# Nanobody substitutions against a Bacteroidota acyltransferase domain

Target sequence: MQLAQPISVKQAAEILNCTYKGDGEILINGINEIHKVTTGDLTFVDVPKYYVKALNSAATVILINQETDFPEGKALIISQEPFTDFNKLVNHFRSEEKPAKYSHWNKFRFGGWDKG

Starting nanobody (VHH, 125 residues): EVQLQASGGGFVQPGGSLRLSCAASGYAIGIYSVGWFRQAPGKEREFVSAIKRRTGGATYYADSVKGRFTISRDNSKNTVYLQMNSLRAEDTATYYCAPVVIVKGRVLYDEDGYWGQGTQVTVSS

This is the structural model for those sequences.
Amino acid sequence: MQLAQPISVKQAAEILNCTYKGDGEILINGINEIHKVTTGDLTFVDVPKYYVKALNSAATVILINQETDFPEGKALIISQEPFTDFNKLVNHFRSEEKPAKYSHWNKFRFGGWDKG
Amino acid sequence: EVQLQASGGGFVQPGGSLRLSCAASGYAIGIYSVGWFRQAPGKEREFVSAIKRRTGGATYYADSVKGRFTISRDNSKNTVYLQMNSLRAEDTATYYCAPVVIVKGRVLYDEDGYWGQGTQVTVSS
Repeated sequence: MQLAQPISVKQAAEILNCTYKGDGEILINGINEIHKVTTGDLTFVDVPKYYVKALNSAATVILINQETDFPEGKALIISQEPFTDFNKLVNHFRSEEKPAKYSHWNKFRFGGWDKG
Repeated sequence: EVQLQASGGGFVQPGGSLRLSCAASGYAIGIYSVGWFRQAPGKEREFVSAIKRRTGGATYYADSVKGRFTISRDNSKNTVYLQMNSLRAEDTATYYCAPVVIVKGRVLYDEDGYWGQGTQVTVSS
């Protein structure tokens, strides 16, 4: 999903009540699952098996359940529940962009992640 | 996805030395933590060494190579090196380099990621 206007890592962390690592002024332009990410996107990972894929993906910001090293130019948001917090951000910005009239995929599960 | 290329392999006698290079075409390798891995025929790929991103990054070694191998980084040449000394027959393998993630001193890697062709090291009399 593309954001109507970019938010900073710091702002996203405040919405989630989470800490962050890296440059808090890095901008998030979109929120997408790992296989759809482009530069400027936030994605999430909660299973160490997939940390390398997430951190080396095109995503700029990674919502993750423990502190790791990470590539220069990226940032982490540290969350105890990355999947839950990812959905909080998605819902937060969907409710600001347009009121949900009907959710065709109200039970849609984001593909490409799983709990280990 | 960043793709790293290993090079510098060859034939060497036991006790000899060889230096491998790992480079990323079109990327600054210094933004990544990099690991060296090796695979002998019929065996699983095993961890050899890793270096944390940026200059002065922490280094990690498998017990089998500690004291004989040295990983280093030269960001001005956009290259990570593996200096292999006191080589033994059991060091014979195809060597690969790949990006890694370091969590609490553990080196994580993507088994299903890009590994490239690697570079062959053969230690034989």

The target was a Bacteroidota protein containing a UDP-3-O-[3-hydroxymyristoyl] glucosamine N-acyltransferase non-repeat region, and the sequence may represent just one domain. The site combined a helical stretch, including target Tyr51, Val52, Leu55 and Asn56, with a loop around target Asp69. Initially, the binder's CDR1 and CDR3 reached both parts, while CDR2 met the loop.

Structures and outcomes were all computed, so each verdict reflects a predicted interface rather than a measured affinity. Numbering is sequential along each chain, without an antibody scheme. Every substitution was in the binder, and each mutant was built on the best design so far, called the reference.

## The CDRs around the target loop and helix

The first mutant was p.Lys52Ser/p.Arg54Gly, in CDR2. Binder Lys52 had rested against target Asp69, while Arg54 had no stable partner. The predicted effect on binding was an improvement, and this became the reference. Ser52 only grazed target Asp69, which now formed a salt bridge with binder Arg53. Binder Val101 gained target Tyr51, while contacts with target Lys53 and packing on target Glu72 were lost. Smaller neighbours may have let Arg53 settle against the carboxylate, though neither substitution was tested alone.

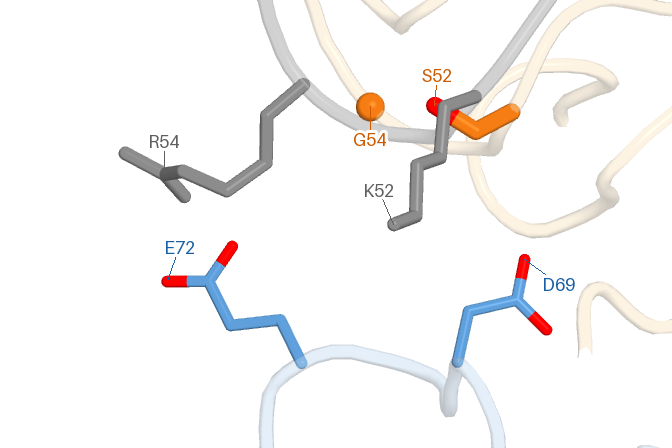
The p.Lys52Ser/p.Arg54Gly sites, with old side chains in gray, new ones in orange, and target Asp69 and Glu72 in blue. Each close-up shows one of several predicted models, with close polar atoms joined by dashes; the discussion ignores those that don't recur across predictions.

In p.Tyr32Lys/p.Arg106Ser, the CDR1 tyrosine had lain against target Asn56 and the CDR3 arginine had hydrogen-bonded to target Gln66. Carrying both, the nanobody was predicted to bind far more weakly than the reference. Lys32 touched target Asn56 and Pro71, but Ser106 had no lasting contact, and binder Arg53 lost its salt bridge. The missing polar interactions plausibly outweighed the added packing.

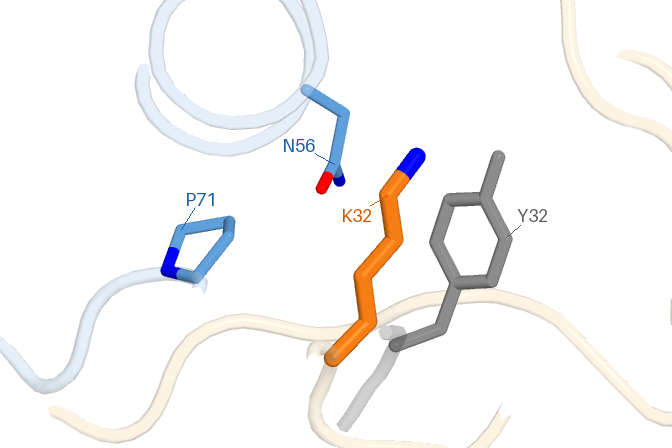
The p.Tyr32Lys substitution beside target Asn56 and Pro71.

Next, p.Ile29Leu/p.Lys104Asn changed a CDR1 residue with no regular contact and a CDR3 residue that brushed target Glu67. The prediction placed it below the reference. Leu29 stayed out of contact, and Asn104 skimmed target Gln66. Binder Asp110 regained a salt bridge to target Lys53 while binder Arg53 lost its own to target Asp69, suggesting an indirect and unfavorable trade.

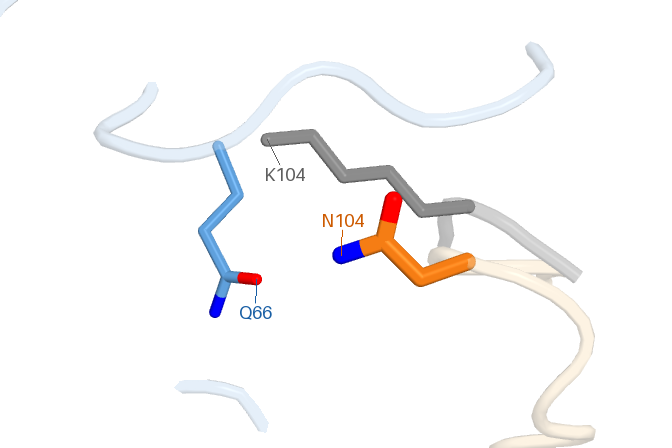
The p.Lys104Asn substitution with target Gln66.

For p.Pro99Asp/p.Asp110Glu, both original CDR3 residues had lightly touched target Val52, with Pro99 also near target Asn56 and Asp110 near target Lys49. Binding was expected to fall sharply relative to the reference. The mutant could not be placed reliably on the target, leaving no contacts to interpret. Exchanging a rigid proline for a charged residue may have disturbed the base of CDR3.

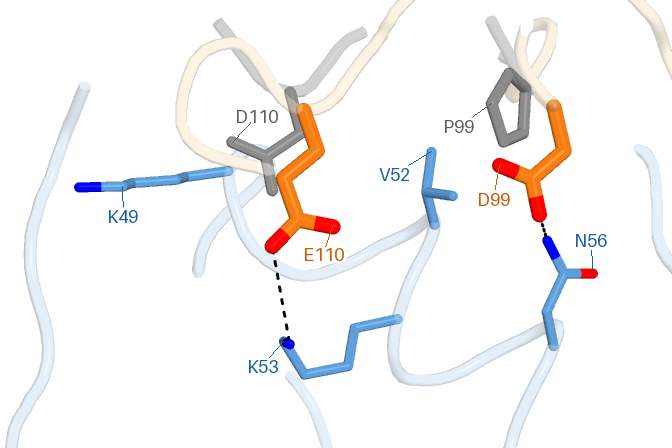
The p.Pro99Asp/p.Asp110Glu sites with target Lys49, Val52, Lys53 and Asn56.

Before p.Arg53Phe/p.Val103Thr, binder Arg53 had paired with target Asp69 and lain along target Phe70 and Pro71, while CDR3 Val103 sat against target Tyr51, Gln66 and Thr68. The modelling suggested that this mutant might well bind less avidly. Phe53 contacted target Asp69 and Phe70 but could offer no charge. Thr103 kept target Thr68 and hydrogen-bonded to target Gln66 and the Glu67 backbone, but left target Tyr51. The new bonds apparently did not repay the losses.

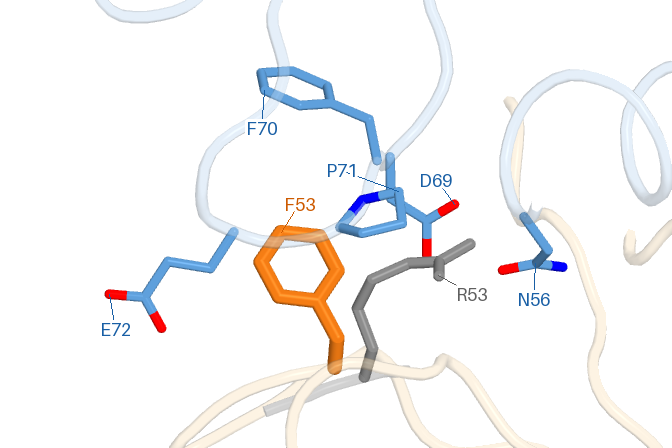
The p.Arg53Phe substitution among target Asn56, Asp69, Phe70, Pro71 and Glu72.

With p.Ala28Ser/p.Thr55Arg, in CDR1 and CDR2 respectively, neither original residue had a consistent target contact. The computed effect on binding was an improvement, and both substitutions were carried forward in the new reference. Neither new side chain engaged the target steadily, so the contacts did not explain the gain.

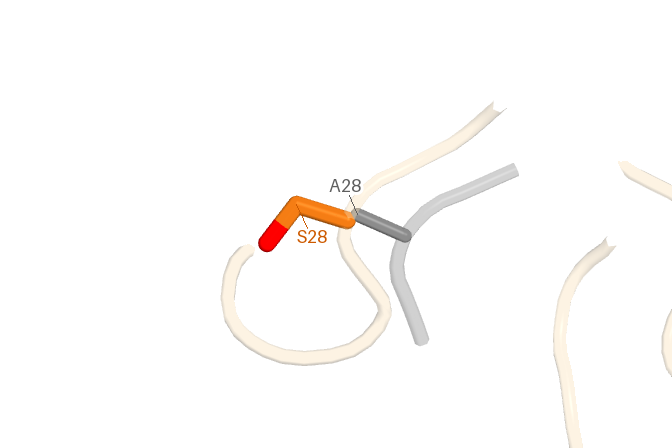
The p.Ala28Ser substitution, with no target residue close enough to draw.

## CDR2 beside target Asp69

In p.Ser52Arg/p.Lys104His, the outgoing serine had grazed target Asp69, and the lysine target Gln66. This mutant was probably a much weaker binder than the reference, by prediction. Both new residues made only glancing contacts. CDR1 gained contacts with target Pro71 and Glu72, while CDR3 lost packing against target Tyr51 and Asp69 and the salt bridge from binder Asp112 to target Lys49. The binder seemed to lean toward the loop's far end at CDR3's expense.

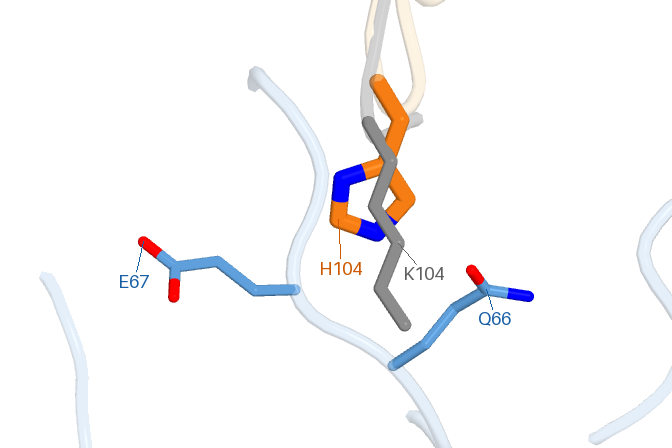
The p.Lys104His substitution near target Gln66 and Glu67.

The mutant p.Ser52Lys/p.Pro99Leu restored the starting lysine beside target Asp69 and replaced a proline that now rested on target Val52. The calculation put it below the reference. Lys52 lay against target Asp69, and Leu99 against target Asn56. Again contacts grew around target Pro71 and Glu72, while binder Val101 left target Tyr51 and the bridge to target Lys49 broke. A long side chain at binder position 52 was a plausible common cause, though never isolated.

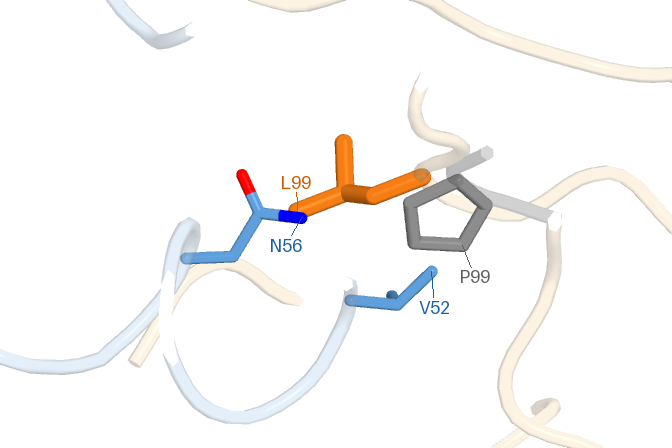
The p.Pro99Leu substitution with target Val52 and Asn56.

The single substitution p.Arg53Lys exchanged the arginine that bridged to target Asp69 and covered target Phe70 and Pro71. Binding was expected to decrease greatly. The lysine touched target Phe70 and hydrogen-bonded to its backbone, but made no salt bridge, and the same drift away from target Tyr51 and Lys49 followed. Positive charge alone was evidently insufficient. Arginine's longer reach and flat guanidinium group probably allowed it to pair and pack at once.

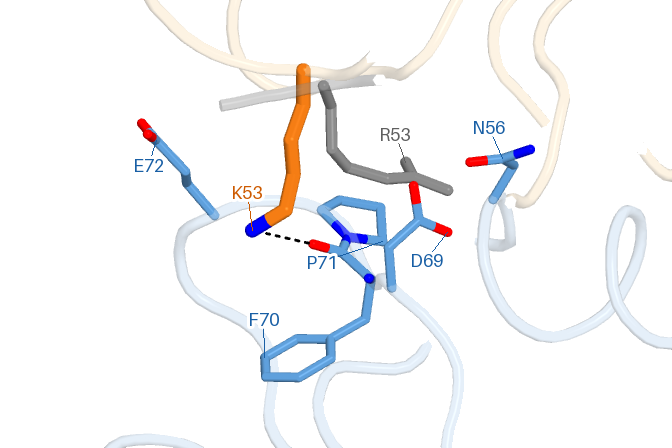
The p.Arg53Lys substitution with target Asn56, Asp69, Phe70, Pro71 and Glu72.

## CDR3 and CDR1 along the helical face

In p.Leu108Val, the original CDR3 leucine had leaned on target Tyr51. With valine, the binder was predicted to bind more avidly, and this became the reference. Val108 contacted target Pro48 instead. A compact, branched hydrophobic side chain may have fitted better against the proline ring, while binder Val101 and Val103 still covered the target tyrosine.

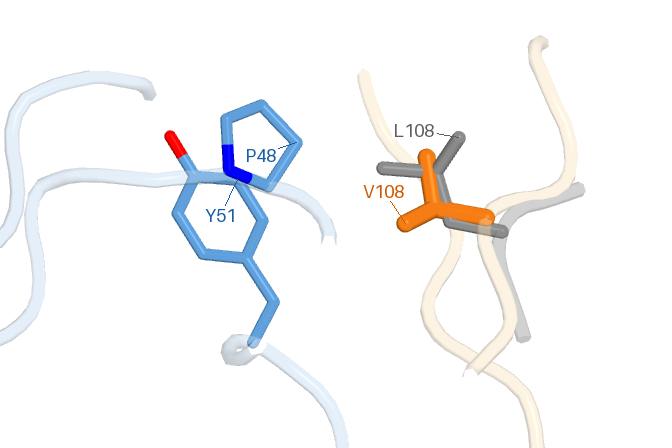
The p.Leu108Val substitution beside target Pro48 and Tyr51.

The CDR1 pair p.Tyr32Ser/p.Ser33Gly replaced the ring lying on target Asn56 and the hydroxyl bonded to target Asp69. The modelled effect on binding was a reduction. Ser32 hydrogen-bonded to target Asn56, but binder Arg53 lost its own bond to that residue, and Gly33 made no lasting contact. Losing either the aromatic surface or the bond to the aspartate could have been responsible.

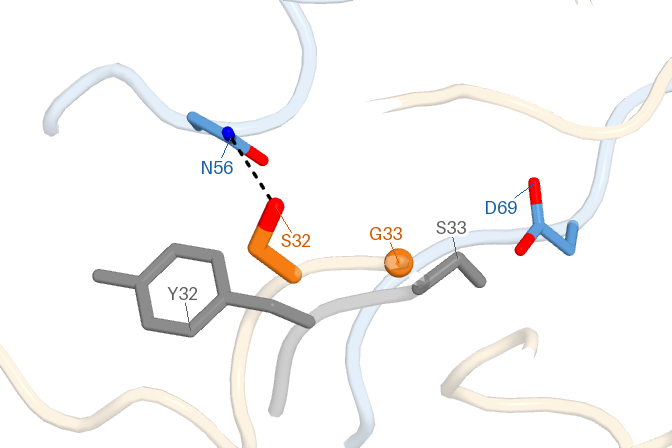
The p.Tyr32Ser/p.Ser33Gly sites with target Asn56 and Asp69.

In CDR3, p.Tyr109Lys/p.Asp112Asn changed a tyrosine that skimmed target Val52 and an aspartate salt-bridged to target Lys49. Carrying these, the nanobody was predicted to be a far weaker binder. Lys109 and Asn112 only brushed those respective partners, and binder Pro99 lost its packing on target Val52. Neutralizing the aspartate removed an ion pair, and an added lysine near target Lys49 may have compounded the cost.

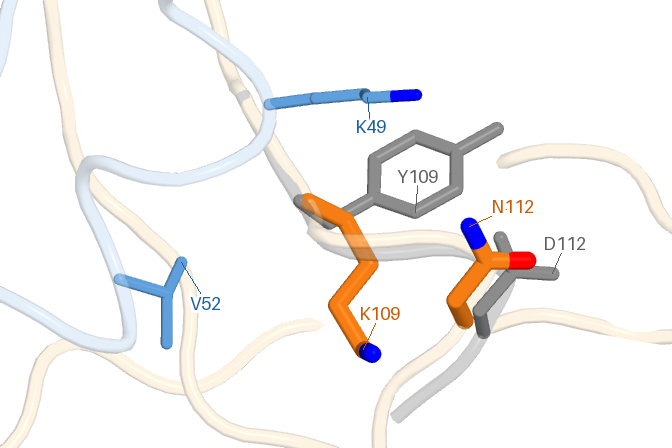
The p.Tyr109Lys/p.Asp112Asn sites with target Lys49 and Val52.

The mutant p.Val103Phe/p.Val108Thr altered the valine against target Tyr51, Gln66 and Thr68 and the valine on target Pro48. The prediction ranked it far below the reference. The binder shifted, with Phe103 on target Glu67 and Thr68 and Thr108 just reaching target Val52. Binder Ser33 and Arg53 lost their hydrogen bonds to target Asp69 and Asn56, respectively. The phenyl ring was probably too bulky, and threonine may have suited the nonpolar proline poorly.

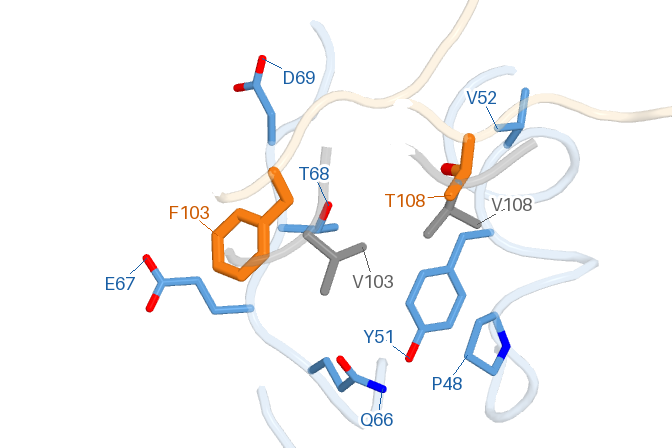
The p.Val103Phe/p.Val108Thr sites with target Pro48, Tyr51, Val52 and Gln66 through Asp69.

In p.Val100Leu/p.Asp112Asn, the CDR3 valine had made marginal contact with target Val52, and the aspartate had paired with target Lys49. Binding was expected to decrease relative to the reference. Leu100 remained marginal, and Asn112 had no stable partner. Both mutants containing Asn112 thus pointed to the value of that salt bridge, although each carried another substitution.

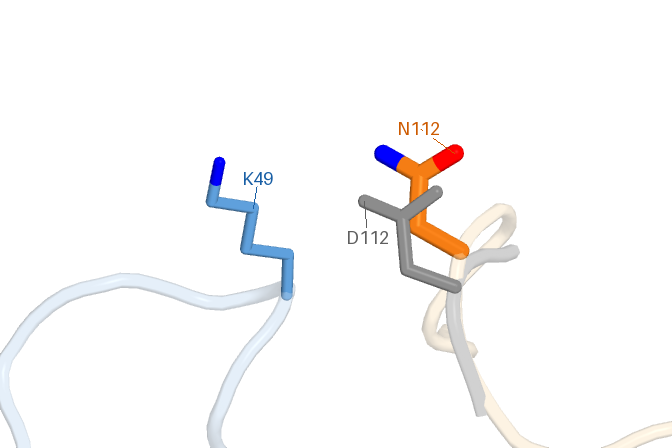
The p.Asp112Asn substitution with target Lys49.

## Between the helix and the loop

The pair p.Tyr32Gln/p.Arg53Ser replaced residues that both met target Asn56, with the arginine also engaging target Asp69, Phe70 and Pro71. As modelled, this binder might well bind less avidly. Gln32 scarcely reached target Asn56, Ser53 bonded to the target Phe70 backbone, and binder Ser52 gained a hydrogen bond to target Asp69. These neutral bonds may have compensated only partly for the lost salt bridge and packing.

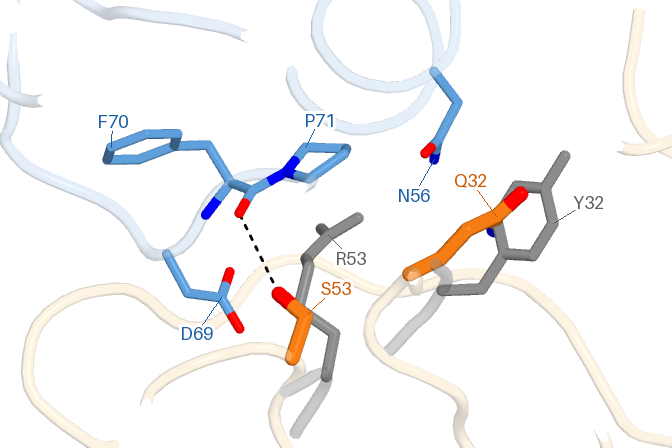
The p.Tyr32Gln/p.Arg53Ser sites with target Asn56, Asp69, Phe70 and Pro71.

Before p.Val103Met/p.Tyr109Leu, the valine had contacted target Tyr51, Gln66 and Thr68, and the tyrosine had grazed target Val52. The predicted effect on binding was a large reduction. Met103 kept target Tyr51 and Thr68 but lost Gln66, and Leu109 stayed peripheral. Binder Asp110 replaced Pro99 against target Val52. These modest changes hardly explained so large a drop, although either original residue may have helped hold CDR3 in shape.

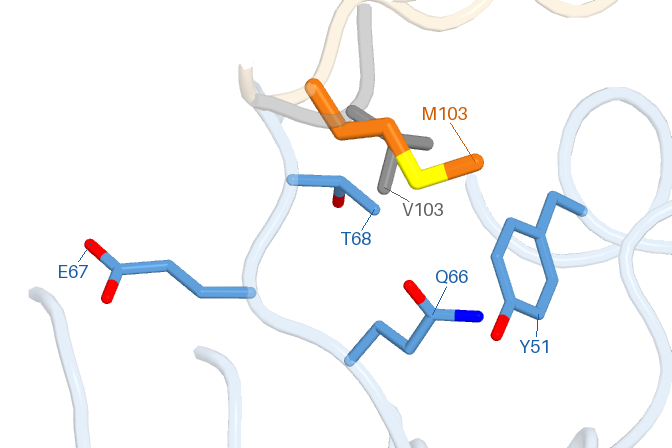
The p.Val103Met substitution among target Tyr51, Gln66, Glu67 and Thr68.

In p.Val101Phe/p.Asp110Trp, the CDR3 valine had nestled among target Tyr51, Val52, Leu55 and Thr68, while the aspartate brushed target Lys49 and Val52. This mutant was computed to be a much weaker binder than the reference. No trustworthy arrangement of the complex emerged. Overfilling the valine's hydrophobic niche was a reasonable guess, but the tryptophan could also have contributed.

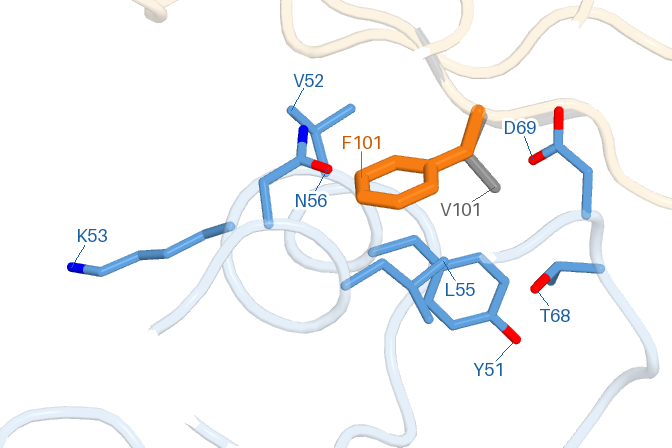
The p.Val101Phe substitution laid onto the reference's pose, with target Tyr51, Val52, Leu55, Thr68 and their neighbours.

With p.Ser33Thr/p.Arg106Lys, the serine had hydrogen-bonded to target Asp69 and the arginine had lightly touched target Gln66. The prediction placed it about level with the reference, which was retained. Thr33 kept the hydrogen bond, Lys106 had no regular contact, and binder Arg53 lost packing on target Asp69 but kept its salt bridge. Preserving the hydroxyl probably made the exchange tolerable.

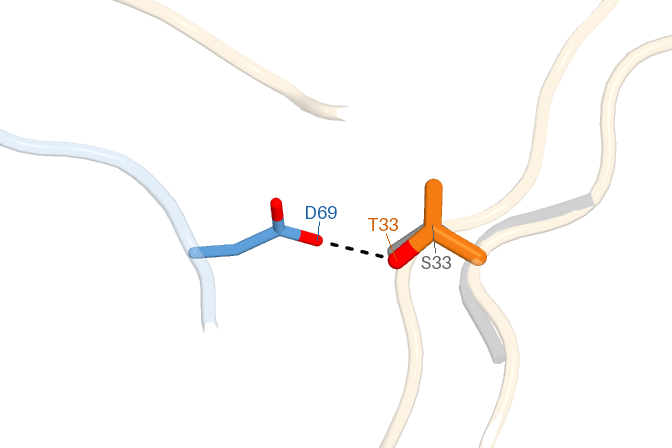
The p.Ser33Thr substitution beside target Asp69.

## The whole interface

The best design carried p.Ala28Ser/p.Lys52Ser/p.Arg54Gly/p.Thr55Arg/p.Leu108Val. It was predicted to bind far better than the starting nanobody, with a confidently modelled interface.

Final sequence: EVQLQASGGGFVQPGGSLRLSCAASGYSIGIYSVGWFRQAPGKEREFVSAISRGRGGATYYADSVKGRFTISRDNSKNTVYLQMNSLRAEDTATYYCAPVVIVKGRVVYDEDGYWGQGTQVTVSS

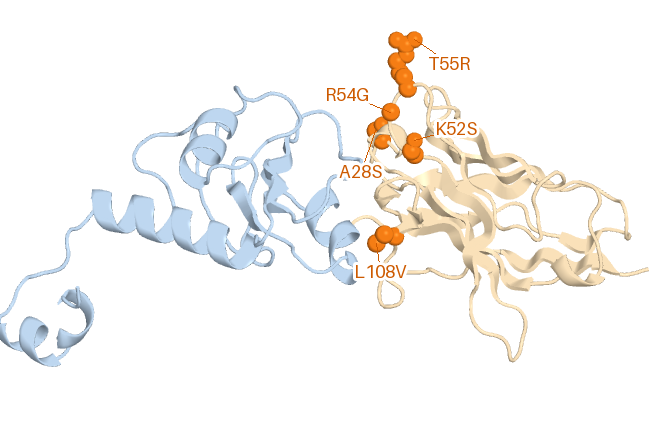
The final complex, with the target in pale blue, the binder in pale orange and side chains that differ from the start as orange spheres.

On the loop, the predictions favored surrounding target Asp69 with a salt bridge from binder Arg53, a hydroxyl from serine or threonine at binder position 33, and backbone hydrogen bonds from binder Ile102. Small residues at binder positions 52 and 54 accompanied that arrangement.

Toward the helix, they favored compact hydrophobic side chains: binder Val101 among target Tyr51, Val52, Leu55 and Thr68, binder Val103 between target Tyr51 and the loop, and binder Val108 on target Pro48. Binder Tyr32 on target Asn56, Pro99 on target Val52 and an acidic Asp112 opposite target Lys49 completed the interface. Only binder positions 53 and 108 were tested alone, so the other preferences were less certain.

The predictions argued against replacing binder Arg53, even with lysine, and against mutants that enlarged the central valines, neutralized Asp112, removed Tyr32 or Pro99, or put a long basic residue at binder position 52. Extra contacts around target Pro71 and Glu72 never made up for a looser hold on target Asp69 or the helical face.